# Fitting a minibinder to a DUF7294 protein

The binder covered a mixed surface of helices, strands and loops, where hydrophobic side chains lay among polar and charged ones. That surface belonged to a DUF7294 domain-containing protein from Kyanoviridae, possibly shown here as a single domain. The 91-residue minibinder met it with its second and third helices.

Target sequence: MSTAQETVQGIVIDVCSKSFLLLSNQGSTKQVNCDTTEEFMNVLEVVTSNLEPDQIEYADIAIYEKTQH

Starting binder: MSELFEYYIEILEKLRKELEKLLKKYKKKKDKKKVKFLKVLIKFTDKILDKLREVVKSPDAEKIDEKEVHEKIIKNIKALEEIIKDLKEDD

Predicted structure:
């Protein structure tokens, strides 16, 4: 998950997939996929521990997916 | 068409109430991890509800593909139901 010097600057949460898109302070992205509710909850706590609410986004739902818009 | 989306809204409002019950429970237990998780789930549910309510009021605003919307809503509902079930069983 983590490497030296790289920190999470923001995330996009996808509840349906139990996944996160992590946005780094170095401009890179990484997708973290979880298999269970417990894993999803635990990872959520870890990735959001140093984030403000405005750094957390949600994948679009219902009408349009974020990736296709 | 709008009747189906109203049905989904009703289901999601029920799920939101269940999430609020769980939130109250884990606030009393002072389980900060679950409280944070449940607040995220409620926010997600509210975003779904907001979009569905927009669709019901203006169903032709974006030339909605009803099949694609239906599949995504069902996926969202099932994901929320699974999570709620898991949280209740962990109790």
């Amino acid at each position: 998950m983590s490497t030296a010097q790289e920190t999470v600057q923001g995330i996009v949460i996808d509840v349906c997939s139990k996944s996160f898109l992590l946005l780094s302070n170095q401009g890179s992205t990484k997708q973290v996929n979880c298999d269970t509710t417990e894993e999803f909850m635990n990872v959520l706590e870890v990735v959001t521990s140093n984030l403000e609410p405005d750094q957390i986004e949600y994948a679009d739902i219902a009408i349009y997916e974020k990736t296709q818009h | 068409m709008s009747e189906l989306f109203e049905y989904y809204i009703e289901i999601l409002e029920k799920l939101r109430k269940e999430l609020e019950k769980l939130l109250k429970k884990y606030k009393k237990k002072k389980d900060k991890k679950k409280v944070k998780f449940l607040k995220v789930l409620i926010k997600f549910t509210d975003k779904i509800l907001d979009k569905l309510r927009e669709v019901v009021k203006s169903p032709d605003a974006e030339k909605i593909d009803e099949k694609e919307v239906h599949e995504k809503i069902i996926k969202n509902i099932k994901a929320l139901e699974e999570i709620i079930k898991d949280l209740k069983e962990d109790d």

All structures and binding changes here were computed, not measured.

## 1. E82->R

Binder E82, in helix 3, formed a salt bridge with target K18. The note on E82->R was that predicted binding stayed put. Arginine found no lasting partner, suggesting that the bridge was dispensable. The starting design was kept.

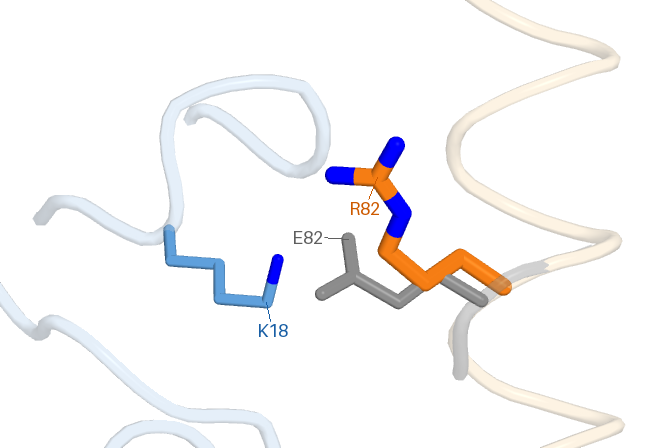
E82->R beside target K18, with the old side chain gray, the new one orange and target residues blue. Throughout, dashed lines are the polar contacts of just the one model drawn; some don't hold up in repeat predictions, and the text doesn't count them.

## 2. D86->E

Binder D86, in helix 3, rested against target T37 and hydrogen-bonded to it. With D86->E in place, modelled binding was about the same. The longer acid preserved the hydrogen bond, which may have sufficed. The mutation was not retained.

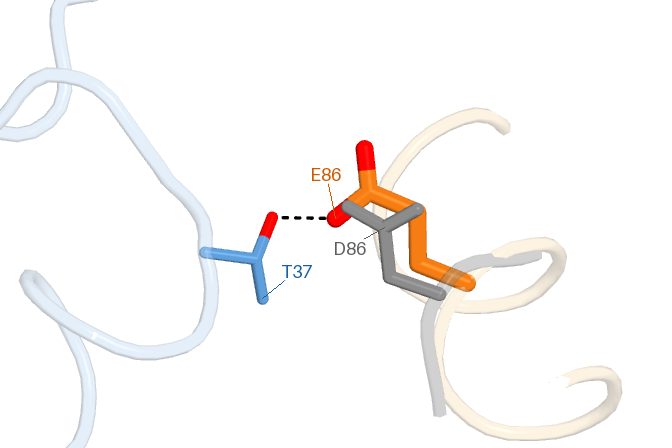
D86->E beside target T37.

## 3. K33->V + F37->L

In helix 2, binder K33 touched target M41 and E45 and hydrogen-bonded to N42, while binder F37 met target T37, F40, M41 and L44. Following both mutations, the binder was predicted to hold as tightly as before. The shorter side chains lost target N42 and T37, but a new salt bridge from binder K36 to target E45 may have compensated. Neither mutation was kept.

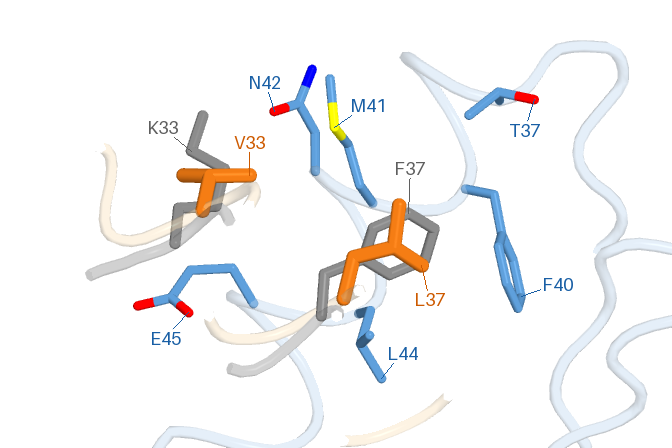
K33->V + F37->L with target T37, F40, M41, N42, L44 and E45.

## 4. F44->Y + D65->Q

Binder F44, in helix 2, lay against target V15, Y58 and I61; the binder's loop residue D65 had no steady contact. The model said this pair strengthened the interface, making it the best design so far. Tyrosine retained target V15 and Y58, glutamine found no partner, and binder K51 gained a salt bridge to target D60. The contacts did not reveal which mutation mattered.

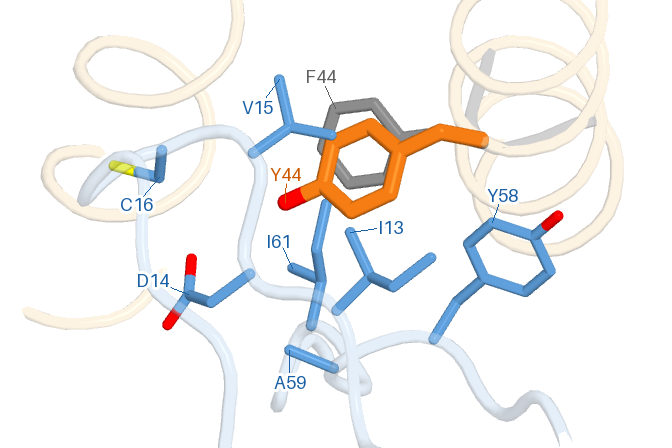
F44->Y with target residues including V15, Y58 and I61.

## 5. A79->V

Binder A79, in helix 3, touched target C16. When A79->V was put into the binder, predicted affinity held. Valine also reached target V15, so there seemed to be room for extra bulk but little reward. Alanine stayed.

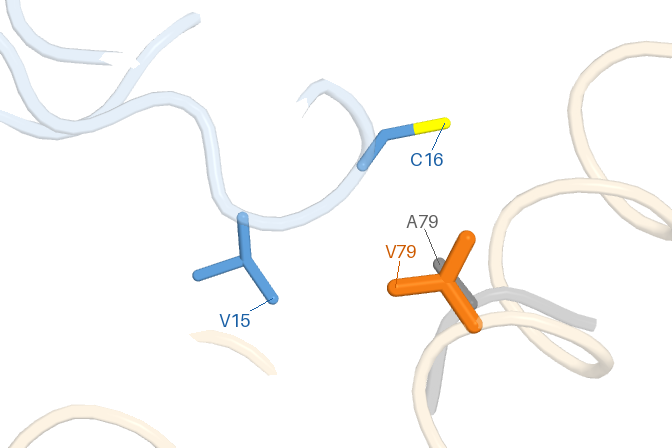
A79->V beside target V15 and C16.

## 6. A61->E

Binder A61 sat in a loop without steady target contact. Following A61->E, the modelled complex showed unchanged binding, probably because glutamate also found no partner. The variant was set aside.

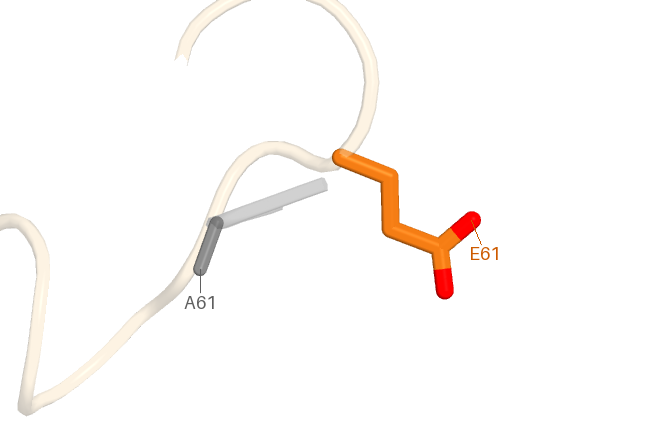
A61->E, with the old binder laid onto the new pose and no target residue near enough to draw.

## 7. N76->R + D86->S

In helix 3, binder N76 touched target C16, and binder D86 hydrogen-bonded to target T37. For this pair, predicted binding stayed put. Arginine formed a salt bridge with target D60 and hydrogen bonds to the backbone of target D60, I61 and A62. However, serine lacked the hydrogen bond to target T37, and binder K51 lost its salt bridge. Gains and losses may have cancelled, and neither mutation was kept.

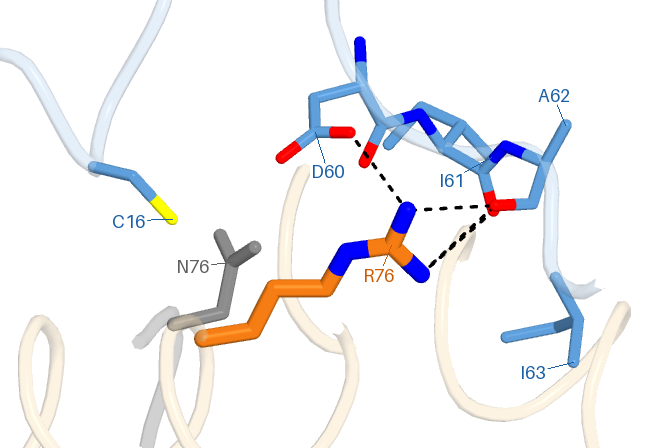
N76->R with target C16, D60, I61, A62 and I63.

## 8. K34->Y + K36->R + K51->G + N76->K

Along helix 2, binder K34 touched target M41, binder K36 hydrogen-bonded to target T48, and binder K51 met target D60 and I63. Binder N76 touched target C16. With all four mutations in place, predicted binding was stronger, and this became the best design so far.

Tyrosine kept target M41, arginine added target L44 and the T48 backbone, and glycine gave up the salt bridge to target D60. Binder K76 took over that bridge and hydrogen-bonded to the same residue's backbone. This handover plausibly helped, but no mutation was tested alone.

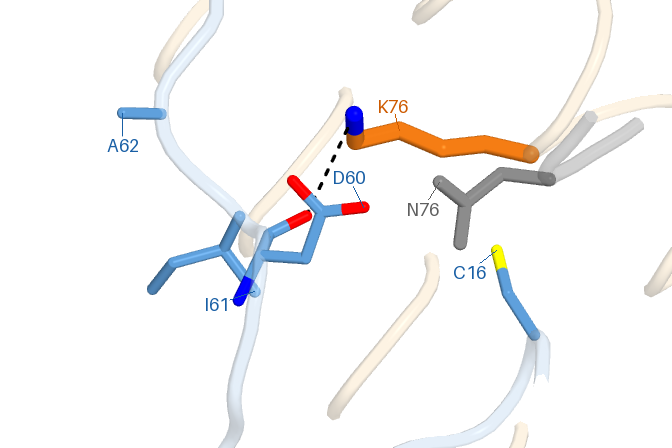
N76->K with target C16, D60, I61 and A62.

## 9. K33->L

Binder K33 lay along target M41, N42 and E45, hydrogen-bonding to N42. Following K33->L, the binder was expected to bind as tightly as the best design so far. Leucine kept all three neighbours without the hydrogen bond, suggesting that a hydrocarbon chain could do the job. Lysine stayed.

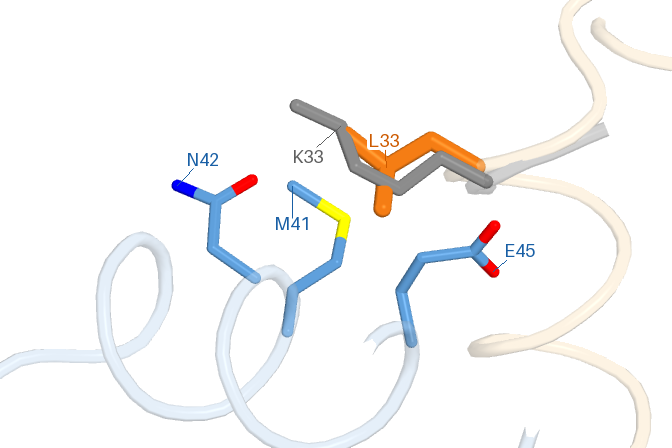
K33->L with target M41, N42 and E45.

## 10. Y44->N + D86->E

Binder Y44 now contacted target V15, Y58 and I61, while binder D86 bonded to target T37. The model said these mutations greatly weakened the interface, and they were dropped. Asparagine kept target V15 and hydrogen-bonded to the target A59 backbone, but lost target Y58 and I61. Since D86->E alone had been neutral earlier, losing the aromatic ring was the likelier cause.

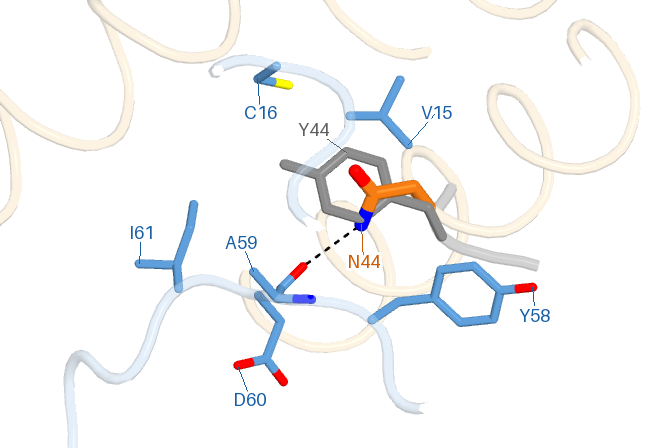
Y44->N with target residues including V15, Y58, A59 and I61.

## 11. K88->E

Binder K88, late in helix 3, had no lasting target contact. When K88->E was introduced, computed affinity held. Glutamate was equally unengaged, which probably made the charge reversal harmless. It was not carried forward.

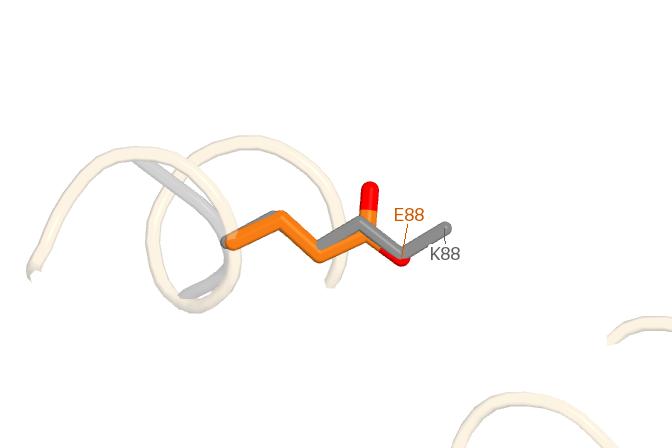
K88->E, with no target residue near enough to draw.

## 12. Y34->R + L52->V

In helix 2, binder Y34 touched target M41, and binder L52 touched target I63. Following both mutations, the complex showed unchanged binding in the model. Each replacement kept its partner, suggesting some freedom in side-chain shape. Neither was retained.

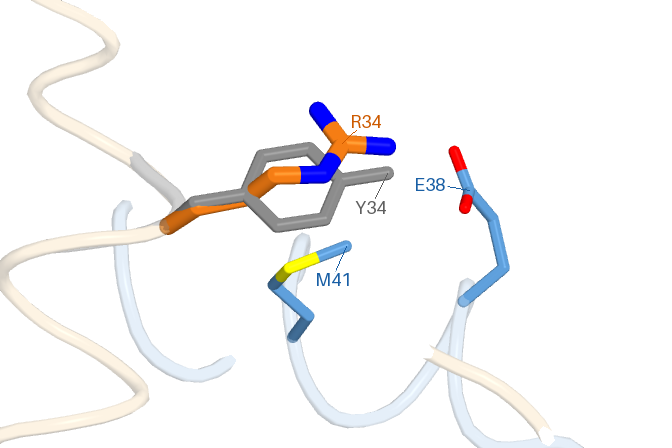
Y34->R beside target E38 and M41.

## 13. F37->M

Binder F37 nestled against target T37, F40 and M41. The note on F37->M was that predicted binding went down. Methionine touched target M41, L44 and E45, and binder K33 lost its hold on target M41 and N42. Leucine had kept target F40 in variant 3, so reaching that residue may have mattered more than aromaticity. Phenylalanine stayed.

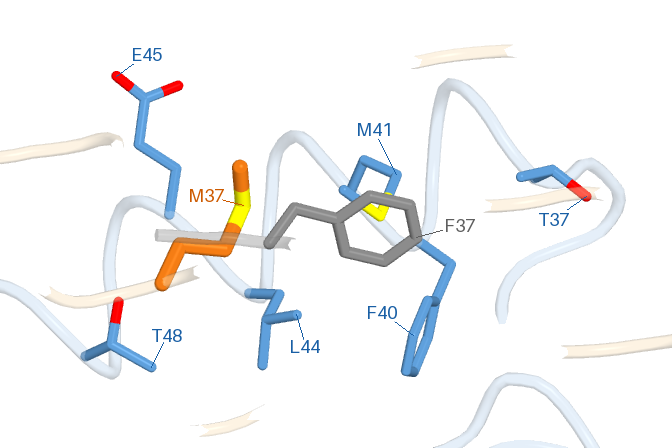
F37->M with target T37, F40, M41, L44, E45 and T48.

## 14. S58->Y

Binder S58 lay in a loop with no steady target partner. With S58->Y in place, modelled binding was stronger, giving a new best design so far. The tyrosine only grazed target Y64, but binder D60 and K63 now settled against that residue, the former adding a backbone hydrogen bond. The benefit may therefore have been indirect, through a repositioned loop.

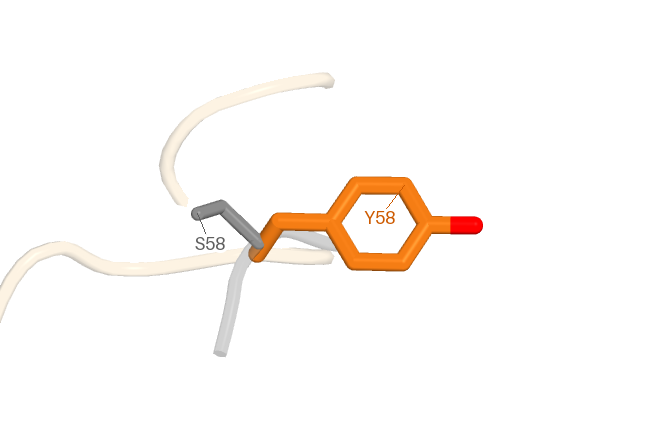
S58->Y, with no target residue close enough to be shown.

## 15. K63->P + V69->T + K75->M + D86->A

Binder K63 in the loop and V69 in helix 3 touched target Y64; binder K75 met target C16, and binder D86 bonded to target T37. Following these mutations, the binder was predicted to hold less tightly, so none was kept. Proline and threonine left target Y64, methionine only brushed target C16, and alanine lost the hydrogen bond. Binder D60 also lost its backbone bond to target Y64, so a disturbed loop was one possible cause.

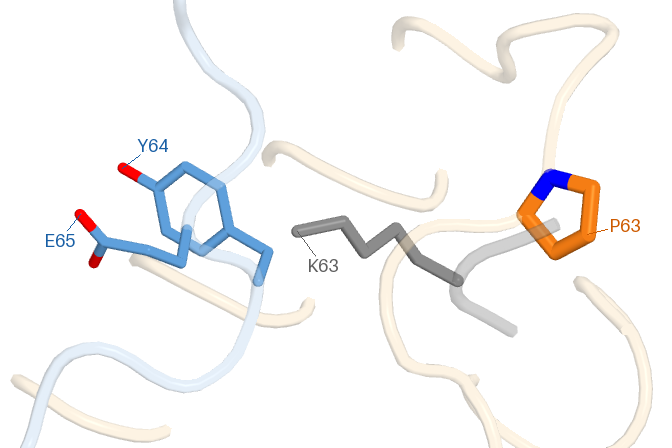
K63->P beside target Y64 and E65.

## 16. R36->K + Y44->F + K63->D + D86->E

Binder R36 and D86 hydrogen-bonded to target T48 and T37, respectively. Binder Y44 met target V15, Y58 and I61, and binder K63 met target Y64. According to the model, this combination weakened the interface, and it was discarded. Each replacement kept its partners, but lysine lost the target T48 backbone bond, and binder D60 let go of target Y64. Either loss could have contributed.

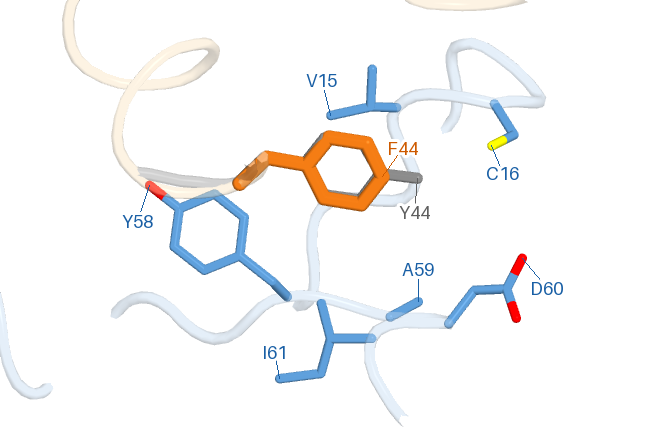
Y44->F with target residues including V15, Y58 and I61.

## 17. L41->Y + K43->R + K75->E + L87->I

In helix 2, binder L41 grazed target V15 and binder K43 touched target Y58. In helix 3, binder K75 met target C16 and binder L87 brushed target T37. When all four mutations went in, predicted affinity fell, and none was retained. Tyrosine reached target V15 and F40, arginine kept its partner, and isoleucine had none. Glutamate sat near target D60, where repulsion between like charges may have outweighed the added packing.

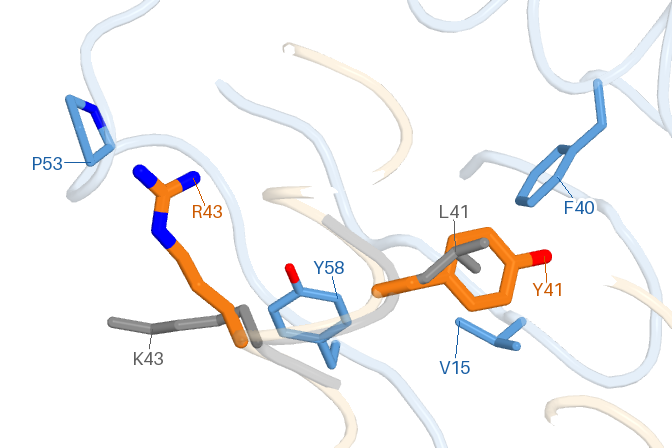
L41->Y + K43->R with target V15, F40, P53 and Y58.

## What this target wants from a binder

Variant 14 was the best overall, carrying K34->Y + K36->R + F44->Y + K51->G + S58->Y + D65->Q + N76->K. Its predicted binding was far better than the starting design's, and its interface was modelled with confidence.

Final binder: MSELFEYYIEILEKLRKELEKLLKKYKKKKDKKYVRFLKVLIKYTDKILDGLREVVKYPDAEKIQEKEVHEKIIKKIKALEEIIKDLKEDD

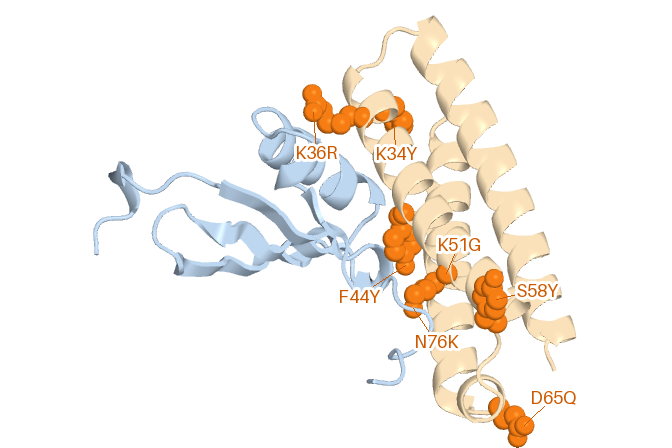
The final complex, with the target pale blue, the binder pale orange and side chains that differ from the start as orange spheres.

The predictions favored a hydrophobic face on helix 2: an aromatic ring at binder position 44 against target V15, Y58 and I61, and phenylalanine, or perhaps leucine, at binder position 37 against target F40 and M41. Around that face, the favored designs paired binder R36 with target T48 and binder K76 with target D60, although these mutations arrived together. Tyrosine at binder position 58 helped on its own, apparently by bringing the loop against target Y64.

Binder positions 33, 34, 52, 79, 82 and 86 each tolerated substitution. The predictions argued against a small polar residue at binder position 44 and methionine at 37. Less certainly, they also disfavored an acid at binder position 75 and changes that loosened the loop from target Y64.